Student: The target is tRNA-specific adenosine deaminase from Enterobacterales.

Target sequence: MNNDIYWMKYTLKIAMLAKNSGEIPVGAVIIKNNKIISYGYNNSIKKNDPTAHAEIIALRKAGKYLKNYRLLNTTMYVTLEPCLMCFGAIVISRISRLVFGTYNKKYNKKYNKIGMFINLLKIYNINHKLKVRPGILIKESKNIIKNFFSVKRKKK

Starting minibinder: DEIALDNLRLSFRILRMSIRDLIAAAQRVAKNAGSEDAEEDQEDLADEAQDVVQSYKNFIENYKDAQ

This is the structural model for those sequences.
């Protein structure tokens, strides 16, 4: 069964909720034992909080759900490659696996083909503790972000 | 539990979205019957039906979790 495709589709639907709220459309979901335990979508503008990224919101909710600050044996799905802040949060959270959709273009020229997240894991010698699967539904993940910025350019 | 109820509300919304997508796929099969796109449309319909089944299962699990 290809659960990663299903859960990334699920996460893309969550990202659409952020788009409808005028936020950059990034969604995140945390799964344990094939069950959703938390989700988040980008909410930085509405919350007046520069750290209210989809990943951070999902991590905080998962901790409350599990009543444990270590999120063992979980998988995070996120539509966009996590930024440097979320990289640190994800590593500290002890999730077992990260699946993301599209790469963050901000870092494409500075990192090789594997992107910032995987490169940082290798640099800090922690890639054996966190398994990463990039590029799941990459076209769909890229398109939701492109459509968001295309619509904003057409509005005055 | 506030988190469990939040997950339940989301799962219901996702289920409704998956049913909408299934209906759209069924309409494409009917519209394109006999065309060269017919096989792809049938595969899309099967995928959307599987997604509805899985979204319903997730909704039920979240309902149990929120009890």
């Amino acid at each position: 069964m290809n659960n990663d495709i299903y859960w990334m589709k699920y996460t893309l639907k969550i990202a659409m909720l952020a788009k409808n709220s005028g936020e950059i459309p990034v969604g995140a979901v945390i799964i344990k034992n094939n069950k959703i335990i938390s989700y988040g979508y980008n909410n930085s503008i509405k919350k007046n909080d520069p750290t209210a990224h989809a990943e951070i919101i999902a991590l905080r909710k998962a901790g409350k759900y599990l009543k444990n600050y270590r999120l063992l044996n979980t998988t995070m799905y996120v539509t966009l490659e996590p930024c440097l802040m979320c990289f640190g949060a994800i590593v500290i959270s002890r999730i077992s696996r990260l699946v993301f959709g599209t790469y963050n273009k901000k870092y494409n020229k500075k990192y090789n083909k594997i992107g910032m997240f995987i490169n940082l894991l290798k640099i800090y010698n922690i890639n054996h503790k966190l398994k990463v699967r990039p590029g799941i539904l990459i076209k769909e993940s890229k398109n939701i972000i492109k459509n968001f910025f295309s619509v904003k350019r057409k509005k005055k | 539990d506030e988190i469990a109820l939040d997950n339940l509300r989301l799962s219901f919304r996702i289920l409704r979205m998956s049913i909408r997508d299934l209906i759209a796929a069924a309409q494409r099969v009917a519209k394109n019957a006999g065309s060269e796109d017919a096989e792809e449309d049938q595969e899309d319909l099967a995928d959307e039906a599987q997604d509805v089944v899985q979204s319903y299962k997730n909704f039920i699990e979240n309902y149990k979790d929120a009890q």

All structures and binding effects here are computed, not measured.

The first variant changes binder isoleucine 14 to phenylalanine and asparagine 58 to glycine. Ile14, in helix 1, rests against target Tyr10 and Lys13; Asn58, in helix 2, against target Trp7. Does the pair bring stronger predicted binding?

Tutor: No, it weakens greatly, with no reliable pose. The ring may crowd the interface, or glycine may loosen the helix. The starting design remains our working design.

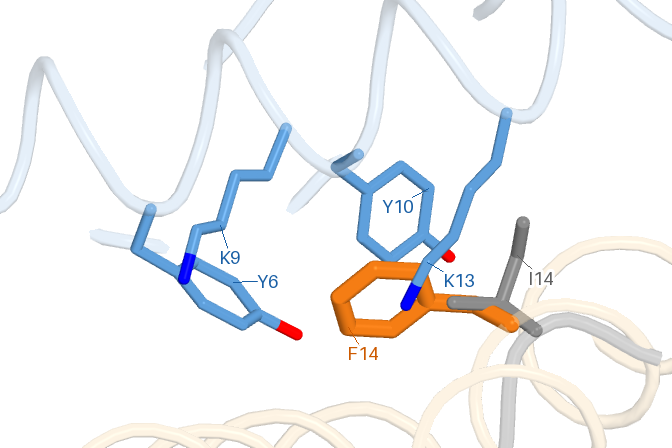
Isoleucine 14 to phenylalanine, overlaid on the earlier pose near target Tyr10 and Lys13, with the old side chain gray, the new orange and target residues blue. Dashes in these pictures mark polar contacts in a single prediction; a bond that most other predictions lack is treated as absent in the text.

Student: Binder Asn7, in helix 1, hydrogen-bonds to the backbone of target Ile37. Could asparagine 7 to alanine cost some grip?

Tutor: Yes, the predicted grip loosens sharply, and no dependable pose emerges. Alanine's side chain cannot make that bond, which probably anchors the helix to the target's strand.

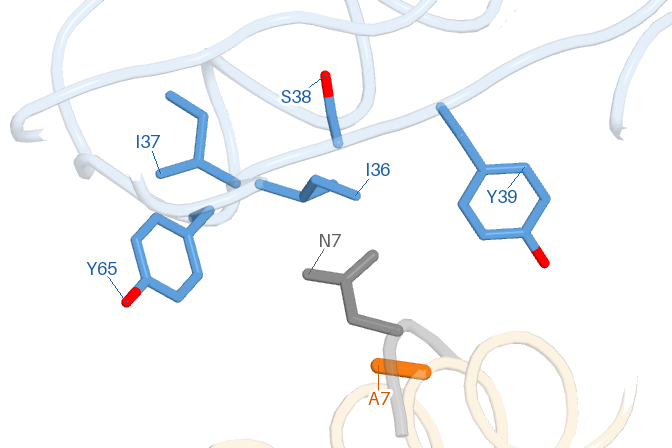
Asparagine 7 to alanine beside target Ile36, Ile37 and Ser38.

Student: Take asparagine 7 to aspartate, aspartate 21 to tryptophan and aspartate 51 to arginine. Binder Asn7 makes that backbone bond, Asp21 grazes target Lys13, and Asp51 forms a salt bridge with target Lys9. Does this variant bind more tightly?

Tutor: No, far less tightly in the prediction, which settles on no pose. Aspartate lacks asparagine's hydrogen-bond donor, and arginine could repel Lys9, but the three effects cannot be separated.

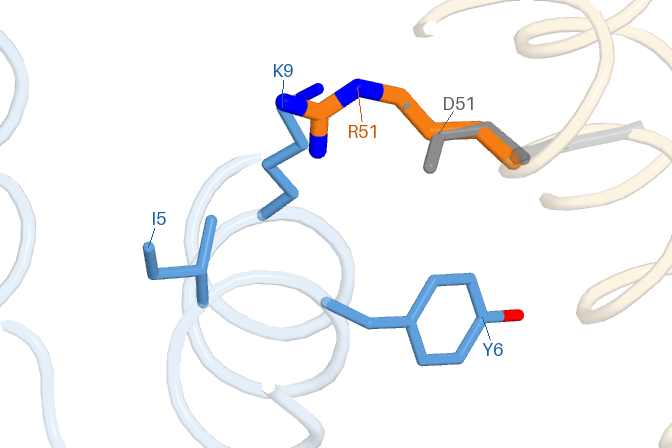
Aspartate 51 to arginine, overlaid on the earlier pose near target Tyr6 and Lys9.

Student: Binder Ile3, early in helix 1, lies against target Lys61 and Tyr65. Is the isoleucine 3 to leucine variant going to bind worse?

Tutor: Yes, it is predicted to. Leucine keeps both partners and adds target Lys64, and binder Asp21 pairs with target Lys13, but binder Asp65 stops packing against target Tyr65. These shifts don't clearly explain the decline.

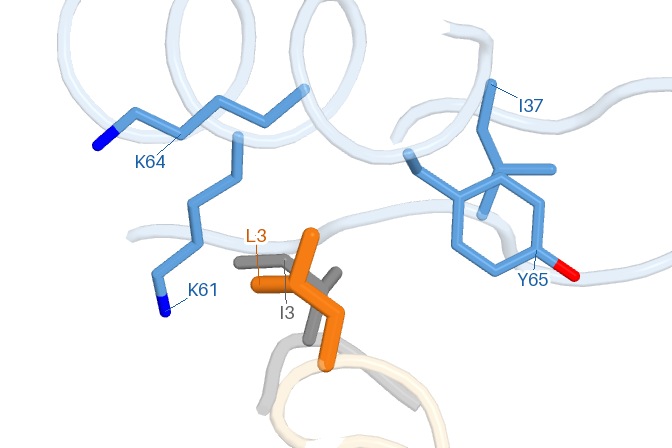
Isoleucine 3 to leucine among target Lys61, Lys64 and Tyr65.

Student: Does isoleucine 14 to arginine, against target Tyr10 and Lys13, strengthen binding?

Tutor: No, computed binding weakens drastically, leaving no trustworthy pose. A long, positive side chain probably suits neither this greasy contact nor the neighboring lysine.

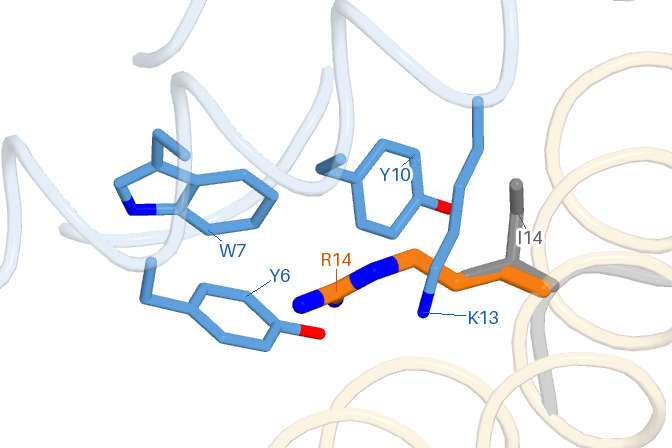
Isoleucine 14 to arginine, overlaid on the earlier pose near target Tyr10 and Lys13.

Student: In helix 2, binder Glu61 brushes target Lys35, and Asn62 brushes Lys35 and Ile36. Could glutamate 61 to aspartate with asparagine 62 to leucine cost some grip?

Tutor: No, the modelled grip tightens, and this becomes the working design. Leu62 settles against target Ile36, while Asp61 still hardly meets Lys35. Binder Ile3 gains target Lys64, though binder Asp65 loses target Tyr65. The new hydrophobic contact plausibly helps, but neither mutation is tested alone.

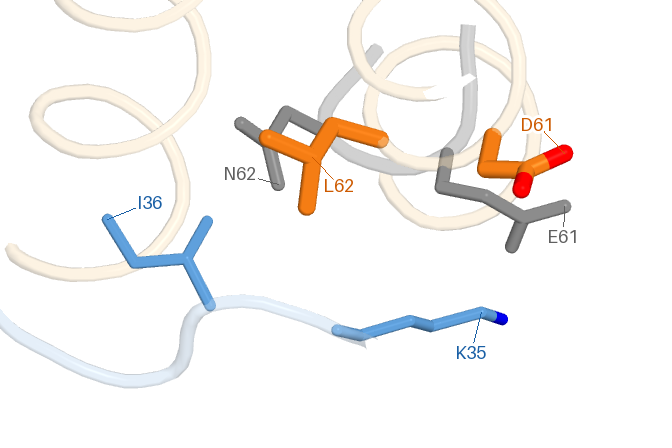
Asparagine 62 to leucine and glutamate 61 to aspartate near target Lys35 and Ile36.

Student: Consider isoleucine 14 to glutamate with aspartate 51 to glutamate. The old residues meet target Tyr10 and Lys13, and target Lys9, respectively. Does this bind more tightly than the working design?

Tutor: No, it is predicted to bind much less tightly, and in a different pose. Glu14 hydrogen-bonds to the backbone of target Ile138 through Glu140, close to Glu140's like charge, while Glu51 pairs with target Lys139 and Lys142. The original site may not tolerate charge at 14.

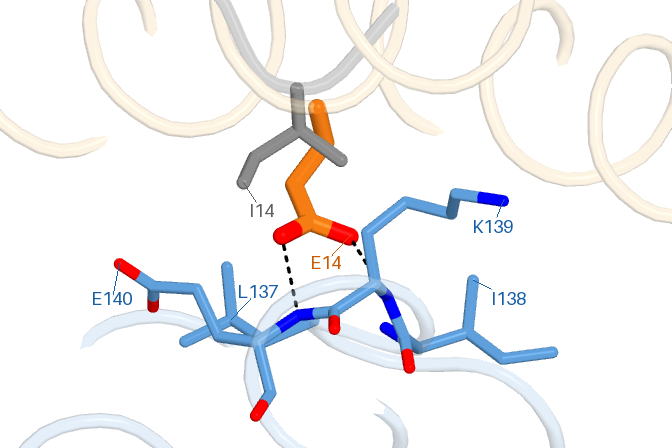
Isoleucine 14 to glutamate near target Leu137 through Glu140, with the old binder overlaid on the new pose.

Student: Is isoleucine 14 to valine, at that same Tyr10 and Lys13 contact, going to bind worse?

Tutor: No, about equally in the prediction. Valine keeps both target partners, so a compact, branched hydrophobic residue seems sufficient. The working design retains isoleucine.

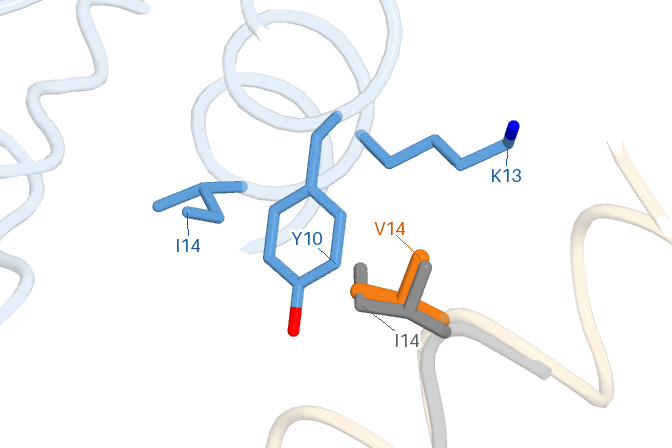
Isoleucine 14 to valine against target Tyr10 and Lys13.

Student: Binder Leu10, in helix 1, nestles among target Tyr10, Ile14 and Tyr39. Does leucine 10 to methionine bring stronger binding?

Tutor: No, predicted binding roughly matches the working design's, so leucine stays. Methionine trades target Tyr10 for Leu17 and keeps the others, apparently an even exchange.

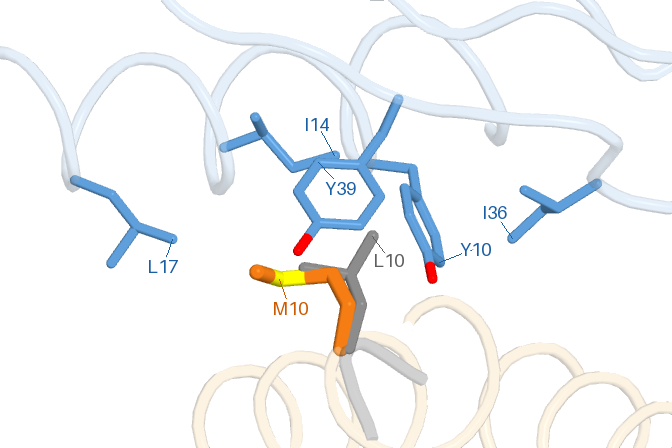
Leucine 10 to methionine among target Tyr10, Ile14, Leu17 and Tyr39.

Student: Binder Ile14 sits on target Tyr10 and Lys13, and Leu62 on target Ile36. Could isoleucine 14 to tryptophan with leucine 62 to phenylalanine loosen the grip?

Tutor: Yes, the computed grip loosens severely, with no credible pose. Either ring could be too bulky, though the earlier results make position 14 suspect.

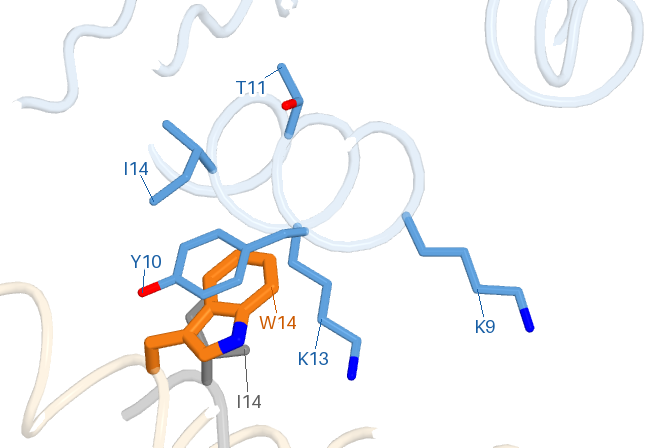
Isoleucine 14 to tryptophan near target Tyr10, Lys13 and Ile14.

Student: Binder Asn7 now rests on target Ile36 as well as bonding to Ile37's backbone. Does the asparagine 7 to glutamine variant bind more tightly?

Tutor: No, far less tightly by prediction. Glutamine only skims target Ile36 through Tyr39, and the bond disappears. Binder Ile3, Leu10 and Gln54 also lose contacts. The amide is the same, so its exact reach probably matters.

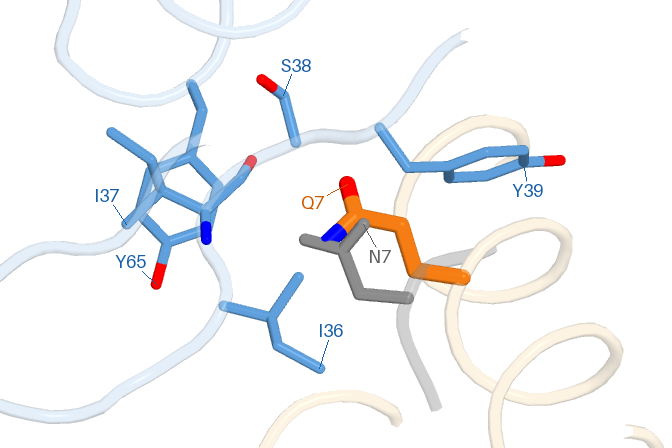
Asparagine 7 to glutamine beside target Ile36 through Tyr39.

Student: Binder Met17, in helix 1, leans on target Lys13. Is methionine 17 to phenylalanine going to bind worse?

Tutor: Yes, predicted binding is worse. The ring still meets Lys13, but binder Asp51 stops packing against target Lys9. Flexible methionine may simply fit better.

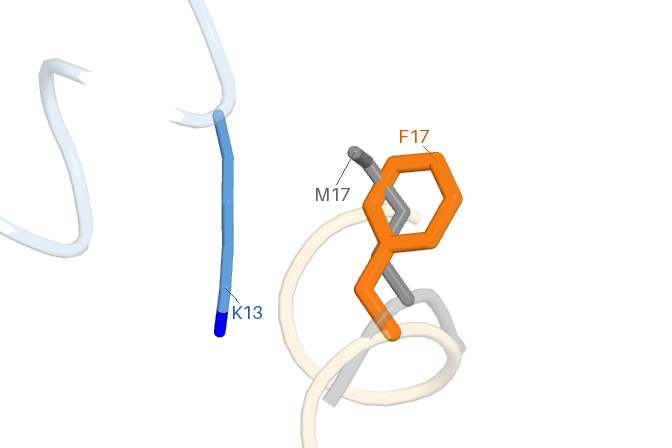
Methionine 17 to phenylalanine against target Lys13.

Student: Now combine isoleucine 14 to valine, glutamine 54 to arginine and asparagine 58 to threonine. Binder Ile14 touches target Tyr10 and Lys13; Gln54 hydrogen-bonds to target Asn3 and rests on Tyr6; Asn58 just grazes target Tyr6, Trp7 and Tyr10. Does stronger binding result?

Tutor: Yes, it is predicted to, and all three enter the working design. Val14 keeps its partners. Arg54 keeps glutamine's and adds hydrogen bonds involving the backbone, to target Met1 and Tyr6. Thr58 hydrogen-bonds to Tyr6 and packs against Trp7 and Tyr10. Binder Asp51 also switches its salt bridge from target Lys9 to Lys13. Valine alone is neutral, so the gain probably comes from helix 2.

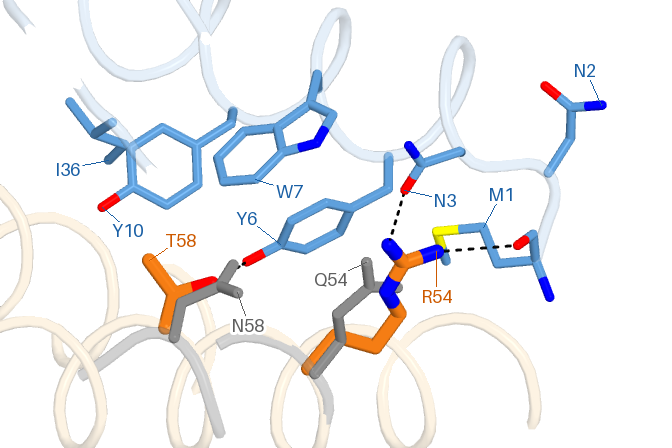
Glutamine 54 to arginine and asparagine 58 to threonine near target Met1, Asn3, Tyr6, Trp7 and Tyr10.

Student: Besides that bridge to Lys13, binder Asp51 packs against target Lys9. Could aspartate 51 to valine cost some grip?

Tutor: No, the predicted grip tightens, and valine joins the working design. It packs against target Met1 and Lys9, binder Asp47 also reaches Met1, and binder Asp21 takes over the bridge to Lys13. Methionine and lysine's carbon chain likely offer a good surface for a small hydrophobic residue.

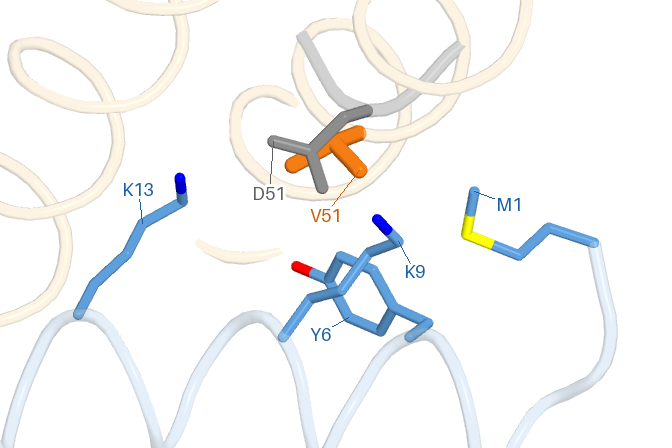
Aspartate 51 to valine near target Met1, Lys9 and Lys13.

Student: Binder Ile3 touches target Lys61, Lys64 and Tyr65, and Val14 touches target Tyr10 and Lys13. Does isoleucine 3 to glutamine with valine 14 to aspartate bind more tightly?

Tutor: No, much less tightly in the model, and the pose changes. Gln3 lands on target Tyr6, and Asp14 beside target Leu137 through Glu140, near another negative charge. The resemblance to the Glu14 variant points toward position 14, though Gln3 may contribute.

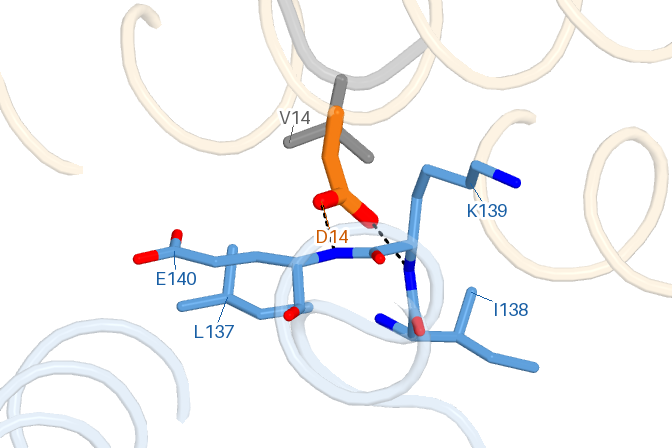
Valine 14 to aspartate near target Leu137 through Glu140, with the old binder overlaid on the new pose.

Student: Binder Arg54 hydrogen-bonds to target Met1, Asn3 and Tyr6, and lies against Tyr6. Is arginine 54 to glutamine going to bind worse?

Tutor: No, predicted binding is about equal, and arginine stays. Glutamine keeps only the Tyr6 contacts, so the other bonds seem dispensable. That hints that Thr58 drove the triple variant's gain, without proving it.

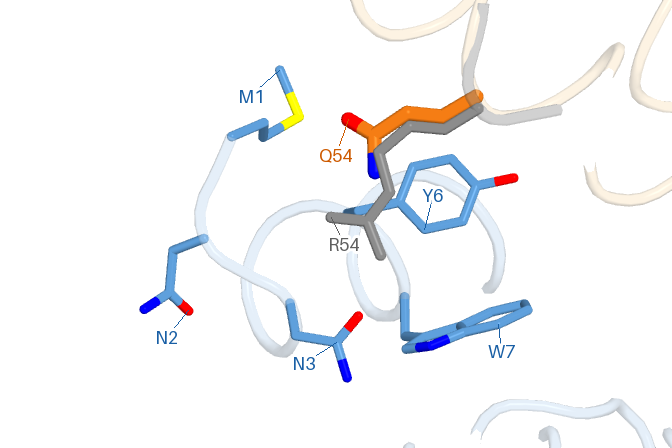
Arginine 54 to glutamine near target Met1, Asn3 and Tyr6.

Student: Binder Asp6, in helix 1, packs against and hydrogen-bonds to target Tyr39, and forms a salt bridge with target Lys61. Does aspartate 6 to valine bring stronger binding?

Tutor: No, predicted binding weakens greatly. Valine scarcely reaches either partner, and binder Ile3 loses Lys61 too. Unlike at 51, the carboxylate's polar bonds appear essential here.

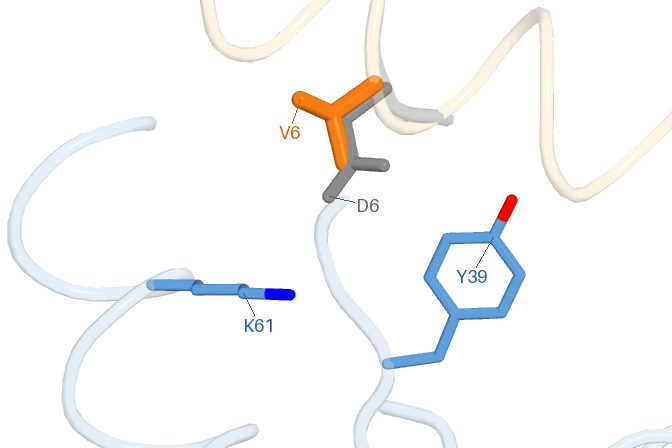
Aspartate 6 to valine near target Tyr39 and Lys61.

Student: Which design is best overall?

Tutor: The one carrying Val14, Val51, Arg54, Thr58, Asp61 and Leu62. It is predicted to bind far better than the start, with a confidently modelled interface.

Final sequence: DEIALDNLRLSFRVLRMSIRDLIAAAQRVAKNAGSEDAEEDQEDLADEAQVVVRSYKTFIDLYKDAQ

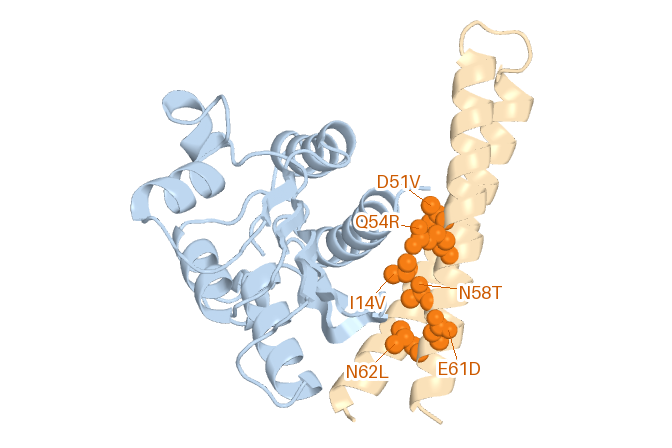
The final complex, with the target pale blue, the binder pale orange and side chains that differ from the start as orange spheres.

Student: What does this target want from a binder?

Tutor: On helix 1, the predictions favor two precise polar anchors: Asp6 for target Tyr39 and Lys61, and Asn7 for the backbone of target Ile37. Around them they favor hydrophobic residues: isoleucine at 3, leucine or methionine at 10, valine or isoleucine at 14, and methionine at 17.

On helix 2, they favor valine at 51 against target Met1 and Lys9, arginine or glutamine at 54 against target Tyr6, and probably threonine at 58 by target Tyr6 and Tyr10. Asp61 and Leu62 help as a pair, though neither makes a clear contact in the final model.

They argue against replacing either anchor, against leucine at 3 or phenylalanine at 17, and against charge or aromatic bulk at 14, although most of those position 14 variants carry other mutations too.